Side-chain changes in an antibody against ribosome-binding factor A

A phenylalanine projects from a beta strand of bacterial ribosome-binding factor A, offering a hydrophobic foothold in a site rich in charged side chains. The binder here is an antibody Fv, with its heavy chain (HC) and light chain (LC) each numbered sequentially. All structures and binding effects described below are computed predictions, not measurements.

Target sequence: MPSLRLQRVRELLKREIGEVIRREIPVGESGLITVNEVGVSSDLHSATVFIGILGTDQQKKKGFAQLNHHRKRIQGLVGQAVILKYTPTLRFVLDESIAEGNKVLQIIDELEKSGPNNETTPENH

Starting Fv: VH: QVQLVQSGAEVKKPGSSVKVSCKASGGDFEVLILHWVRQAPGQGLEWIGRINAFFDTTNYNQKFKGRATITADKSTSTAYMELSSLRSEDTAVYYCARKEIESVRVENYWGQGTLVTVSS VL: QIQLTQSPSSLSASVGDRVTITCSASSSVSSLFWYQQKPGKAPKAWIYYADSLYSGVPSRFSGSGSGTDYTLTISSLQPEDFATYYCQQSSSIVFTFGGGTKVEIK

A model of the two together, with the target as the first chain:
């Protein structure tokens, strides 16, 4: 089980890496790049960043190529945004996590079915 | 090179459980994402589920929810798939597969398969 | 639930023939992969993201498509290409495989 400190570092990195990527790699040909999870080594010197890309197969390939082309810049910007004893070295791995994507899509789908124009919901309200 | 070595064939009775192992060996290896796929005799491929071994997070084919349990032991670089309440239609070859895409390499390794036979 | 329909389910062709296999999805998909499987062996990854060949896959193989319609093409069939080919998608819901296309050499 990772320590509470490691869990806090993971969540901080996940948020900050996601924000940096959104600024540095616009949506478009690269699709929507998401940071699904971040794994940090116990010594805090390396981090594996599990990436999802929403889009066509071509957008996924381009997005991942853009991520790796800008890796050093992203690393530097994350280091400026996150105050840690060591800024972990980042490695990007595509992880098409179905659970994360499925939850978001299911929530969106349920909201669309329950929208103002949908009278099929059995609302007791 | 990374190899995925699975446990040996098993013969099981209906209603029992089976636990198939998949050990990664060779090279400097980190088990990140591992899939389980089965193939009944003369049939196509059917996805059972996957595990991200780094976080112990799993996703399952709805068909197998409640019966399949996928786990991993990072200390031994071994993943497990347990299928309970076995039926004759669960007779199949069970494969583990590692699927990983990195910037310079696209890797896909399959275990040799484990035949599970369920008969009365 | 996304379904993948491969066509044809089987075919026979001569060495040197151009062979085309299709994979049609019930709704738009991405992360479309192809696998080759020979009898008694585990599947081998063949094509990723619709059109990219895995290392070691001969250049006579190609893939194309997007959305709901994908193809795998063998430009000049060789005896070692006798196998069953599966498409697979991993979009937002569930991993699914096509039913397979068995390629036999005449």

That phenylalanine is target F50, and in the starting model HC F54 and HC F55 rest against it. HC I101 pairs its backbone with that of target L94, while salt bridges join HC R50 to target D95 and HC E102 to target R91. The LC meets the target helix carrying D57, Q58, K60 and K61. Each mutant is built on, and compared with, the best design so far, called the baseline.

Against the target, the combination of HC F54S, LC S31K and LC Y49W makes for a far worse predicted binder. In the baseline, HC F54 covers target G39 and F50, LC S31 hydrogen-bonds to target D57, K60 and E96, and LC Y49 lies against the helix while bonding to target E96. The mutant cannot be placed reliably on the target. Lost hydrophobic surface, repulsion and crowding are all plausible causes, but no single change can be blamed.

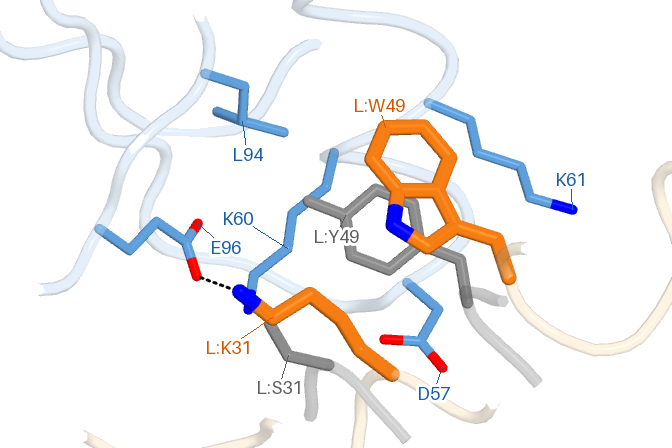
LC Y49W and LC S31K are shown with old side chains in gray, new ones in orange, and target D57, K60, K61, L94 and E96 in blue. Dashes in these pictures mark polar contacts in a single prediction; some don't hold up in repeat predictions, and the text doesn't count them.

Predicted binding by the HC L32I mutant resembles that of the baseline, which stays in place. Neither side chain keeps a lasting contact with the target from this CDR-H1 position, so moving the branch point probably matters little.

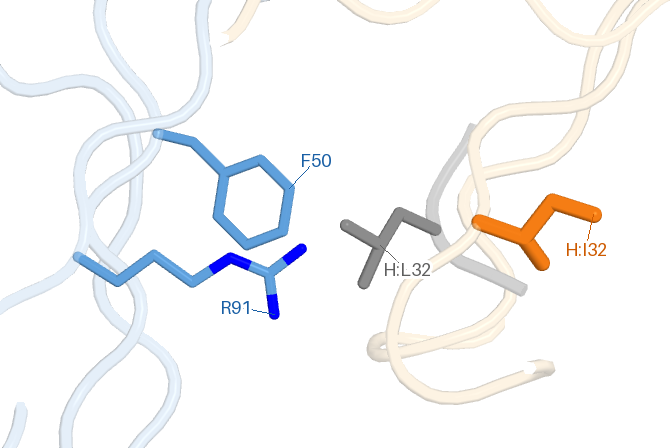
HC L32I is shown with target F50 and R91.

With HC I33L, the binder is expected to grip the target about the same. Isoleucine in this CDR-H1 position leans on target D95, and leucine reaches target F50 as well. An added contact need not be an added benefit, and the change is not kept.

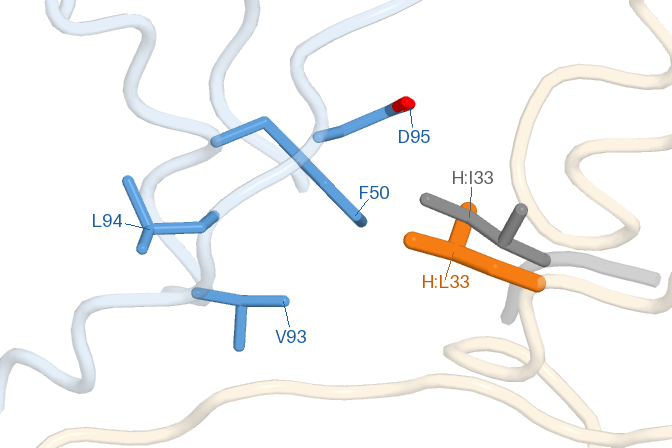
HC I33L is shown with target F50, V93, L94 and D95.

It seems that LC S31V, when placed in the baseline, is highly unfavorable to predicted binding. This CDR-L1 serine bonds to target D57 through its backbone and to target K60 and E96 through its hydroxyl. The mutant yields no trustworthy complex and is dropped. Valine lacks the hydroxyl, and its branched hydrocarbon probably fits poorly between charged groups.

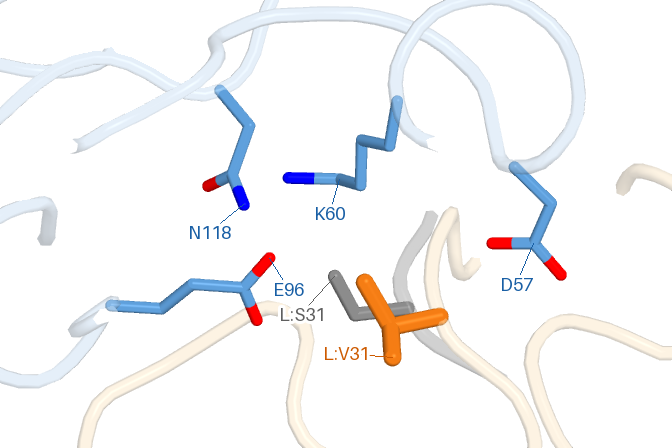
LC S31V is shown with target D57, K60, E96 and N118.

In this model, LC F95Y appears to leave the binder no better or worse at binding the target. The CDR-L3 phenylalanine has no stable target contact, whereas tyrosine touches target S97 and hydrogen-bonds to the backbone of target E96 and S97. HC F55 meanwhile loses contact with target G39. The new bonds may only repay the cost of taking the hydroxyl out of water, and phenylalanine stays.

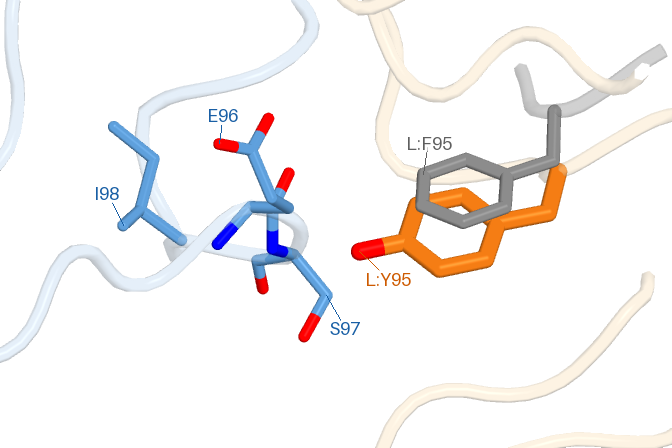
LC F95Y is shown with target E96, S97 and I98.

LC S30E makes for a much worse binder in the prediction. The CDR-L1 serine nestles against target T56 and hydrogen-bonds to target K60 and the backbone of target G55. Glutamate might look like a good partner for that lysine, but no dependable bound structure emerges, and the change is discarded. A spot so near the target backbone may simply lack room for a long, charged side chain.

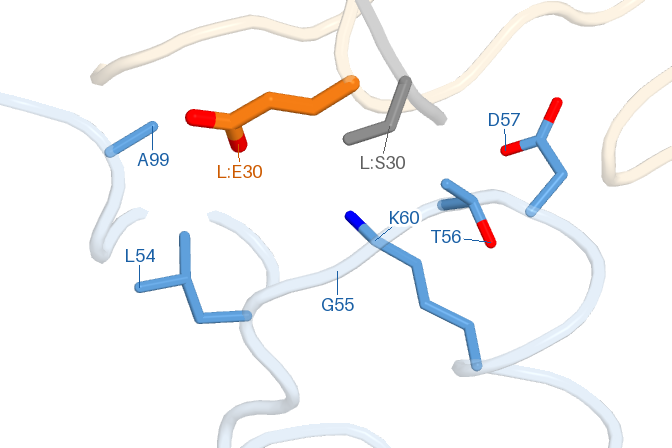
LC S30E is shown with target G55, T56, D57 and K60.

Computed binding by the HC F54M mutant far surpasses that of the baseline. Methionine in CDR-H2 meets target G39 and F50, just as phenylalanine does. Elsewhere, packing is lost between HC R50 and target S97 and between LC Y49 and target E96, so the contacts alone do not explain the gain. Perhaps a flexible hydrophobic chain settles onto the strands better than a rigid ring. This mutant becomes the baseline.

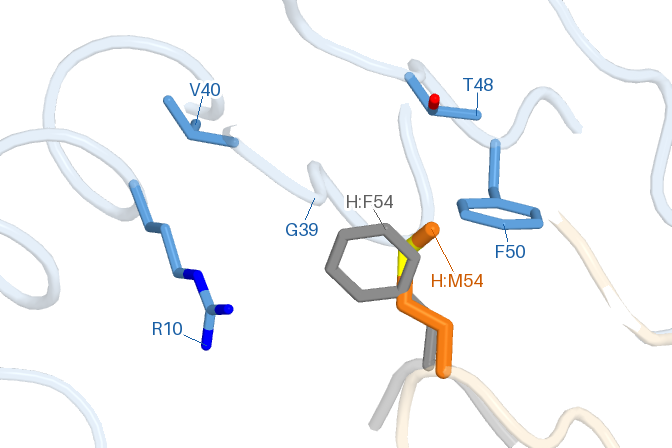
HC F54M is shown with target R10, G39, V40, T48 and F50.

With HC N52S, the modelled binder grips the target worse. In the current baseline this CDR-H2 asparagine lies against target F50, a contact the shorter serine does not maintain. HC R50 gains packing and a backbone hydrogen bond at target S97, but that apparently fails to compensate, and asparagine stays.

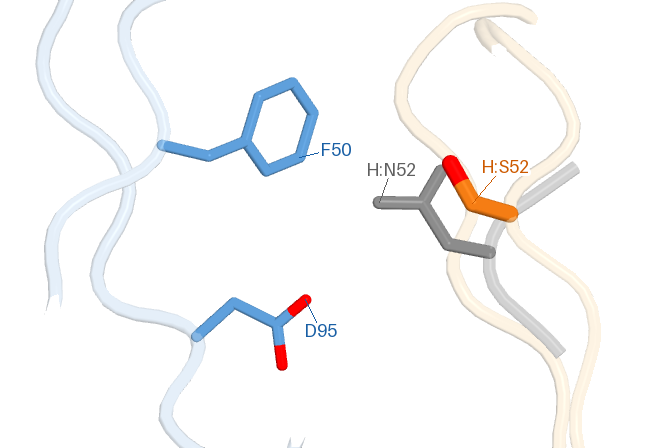
HC N52S is shown with target F50 and D95.

Placed in the baseline, LC D51E seems unfavorable to predicted binding. The CDR-L2 aspartate hydrogen-bonds to target Q58 and forms a salt bridge with target K61, while glutamate only grazes them. HC E102 also loses packing against target R91, though HC R50 gains some against target S97. Since the charge is the same, the extra length probably misplaces the carboxylate. Aspartate is retained.

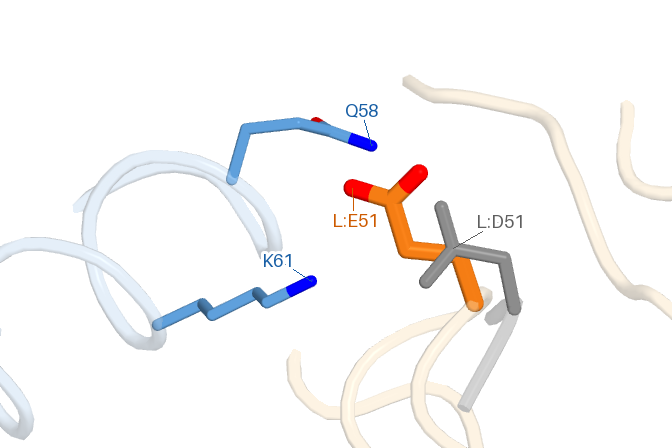
LC D51E is shown with target Q58 and K61.

In this model, HC S103Q, LC D51K and LC S90T together appear to leave the binder far worse at binding, and none is kept. HC position 103 goes from brushing target F64 and L94 to making backbone hydrogen bonds with target N68 and F92. LC position 90 remains on the fringe of target E96. LC K51 gives up the bonds to target Q58 and K61, and LC S31 loses its backbone bond to target D57, although LC S30 gains one to target K60. A positive charge facing a lysine-bearing helix is a likely culprit, but it is not tested alone.

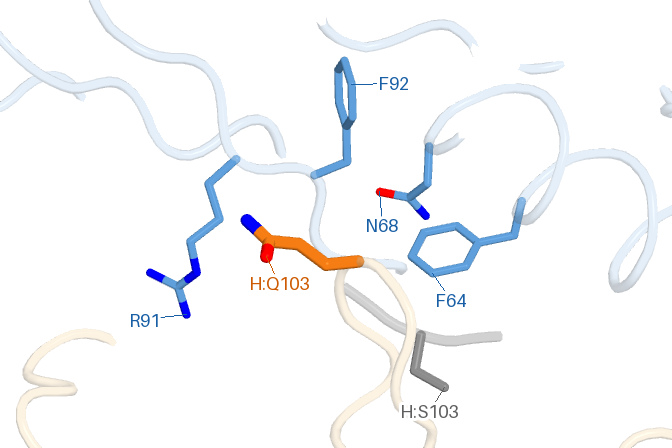
HC S103Q is shown with target F64, N68, R91 and F92, with the old binder laid onto the new pose.

Against the target, LC V94P makes for a better predicted binder. Neither residue holds a contact with the target, so the effect is presumably indirect, perhaps through proline restricting the shape of CDR-L3. LC A50 gains a backbone hydrogen bond to target D57, and HC E102 shifts its packing from target R91 to V93. HC R105 also comes near target R91, a potentially repulsive pairing. The proline joins HC M54 in the baseline.

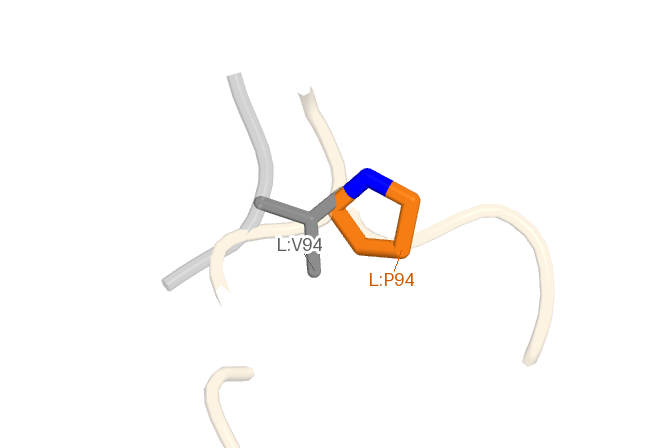
LC V94P is shown with no target residue near enough to draw.

Modelled binding by the HC D28T mutant resembles that of the baseline. The CDR-H1 aspartate only skims target R91, and threonine has no consistent partner, while HC I33 picks up contact with target D95. This peripheral charge seems to contribute little, and the baseline is unchanged.

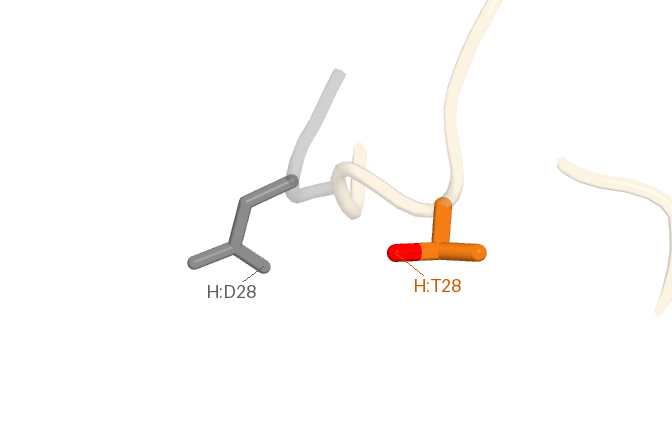
HC D28T is shown with the old binder laid onto the new pose and no target residue near enough to draw.

With HC E102P, LC L32H and LC S92N, the binder is predicted to grip the target about the same. Proline in CDR-H3 gives up the salt bridge to target R91 and the packing on target V93, and scarcely reaches target F64. However, HC R105 no longer sits beside target R91. LC H32 preserves the bond to target D57, which comes from the backbone, and LC N92 loses only a faint touch on target A99. Losses and gains may cancel here, and the set is not carried forward.

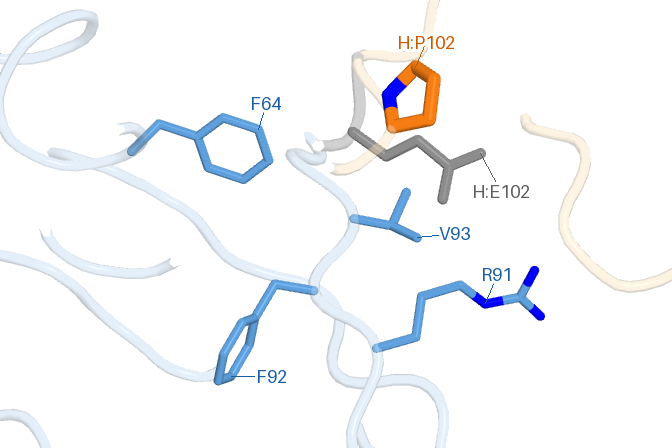
HC E102P is shown with target F64, R91, F92 and V93.

It seems that HC F55W is unfavorable to computed binding. Tryptophan keeps the phenylalanine's contacts with target E37, V38, G39 and F50 and adds target R10, so no missing contact accounts for the decline. The larger ring may sit less comfortably between CDR-H2 and the strands, and phenylalanine stays.

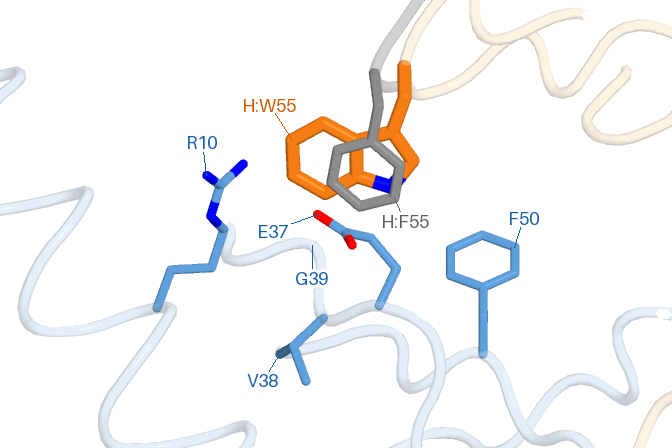
HC F55W is shown with target R10, E37, V38, G39 and F50.

In this model, HC E100Y, HC V104G and LC Y49F together appear to leave the binder better at binding the target. Where the CDR-H3 glutamate has no steady partner, HC Y100 hydrogen-bonds to target R91 and rests on target V93. HC position 104 stays out of lasting contact. LC F49 still lies against target D57, K61 and L94, but loses the bond to target E96 and the contact with target K60. LC S30 gains packing on target T56, while HC N52, M54 and E102 lose theirs on target F50, G39 and V93, respectively. The new tyrosine is an appealing explanation, but the credit belongs to the set, which is carried forward whole.

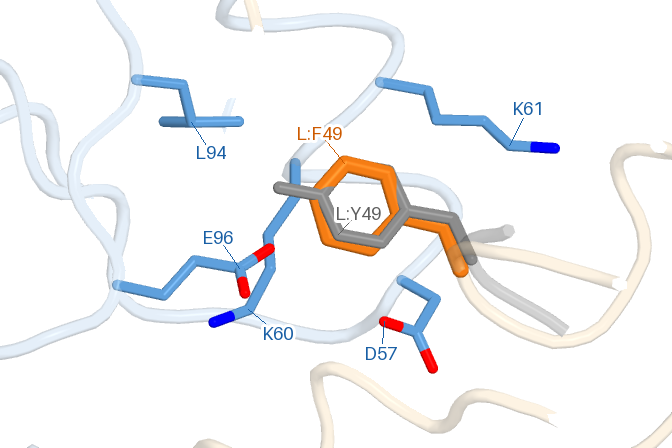
LC Y49F is shown with target D57, K60, K61, L94 and E96.

The best design overall carries HC F54M, HC E100Y, HC V104G, LC Y49F and LC V94P. It is predicted to bind far better than the starting Fv, and its interface is modelled with confidence.

Final Fv: VH: QVQLVQSGAEVKKPGSSVKVSCKASGGDFEVLILHWVRQAPGQGLEWIGRINAMFDTTNYNQKFKGRATITADKSTSTAYMELSSLRSEDTAVYYCARKYIESGRVENYWGQGTLVTVSS VL: QIQLTQSPSSLSASVGDRVTITCSASSSVSSLFWYQQKPGKAPKAWIYFADSLYSGVPSRFSGSGSGTDYTLTISSLQPEDFATYYCQQSSSIPFTFGGGTKVEIK

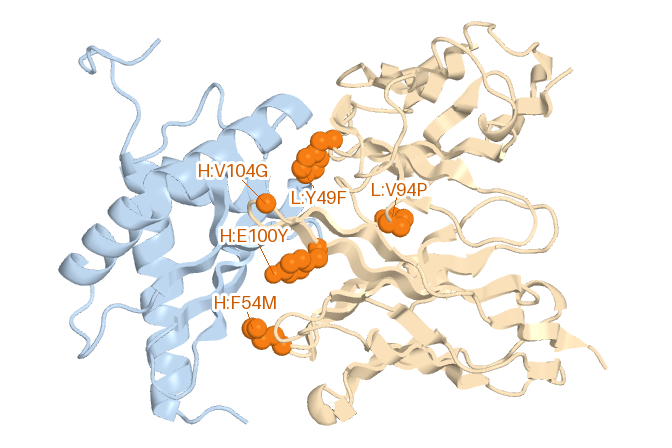
The whole final complex is shown with the target in pale blue, the binder in pale orange, and side chains that differ from the start as orange spheres.

On the strands around target G39 and F50, the predictions favor hydrophobic side chains of moderate size: methionine over phenylalanine at HC 54, and phenylalanine over tryptophan at HC 55. Asparagine does better than serine at nearby HC 52. Along target R91 to S97, the favored design combines backbone pairing by HC I101 with salt bridges from HC E30 and E102 to target R91, HC R50 to target D95, and HC K99 to target E96, although HC E102 appears replaceable in at least one combination. Proline is favored at LC 94, away from direct contact, while HC Y100, HC G104 and LC F49 are supported only as a group.

At the helix bearing target D57 to K61, the predictions favor short, precisely placed polar groups, namely serines at LC 30 and 31 and aspartate at LC 51. The changes to avoid there are those that trade a hydroxyl for a bulkier side chain or lengthen the acid, and probably those that set a positive charge beside the target's lysines.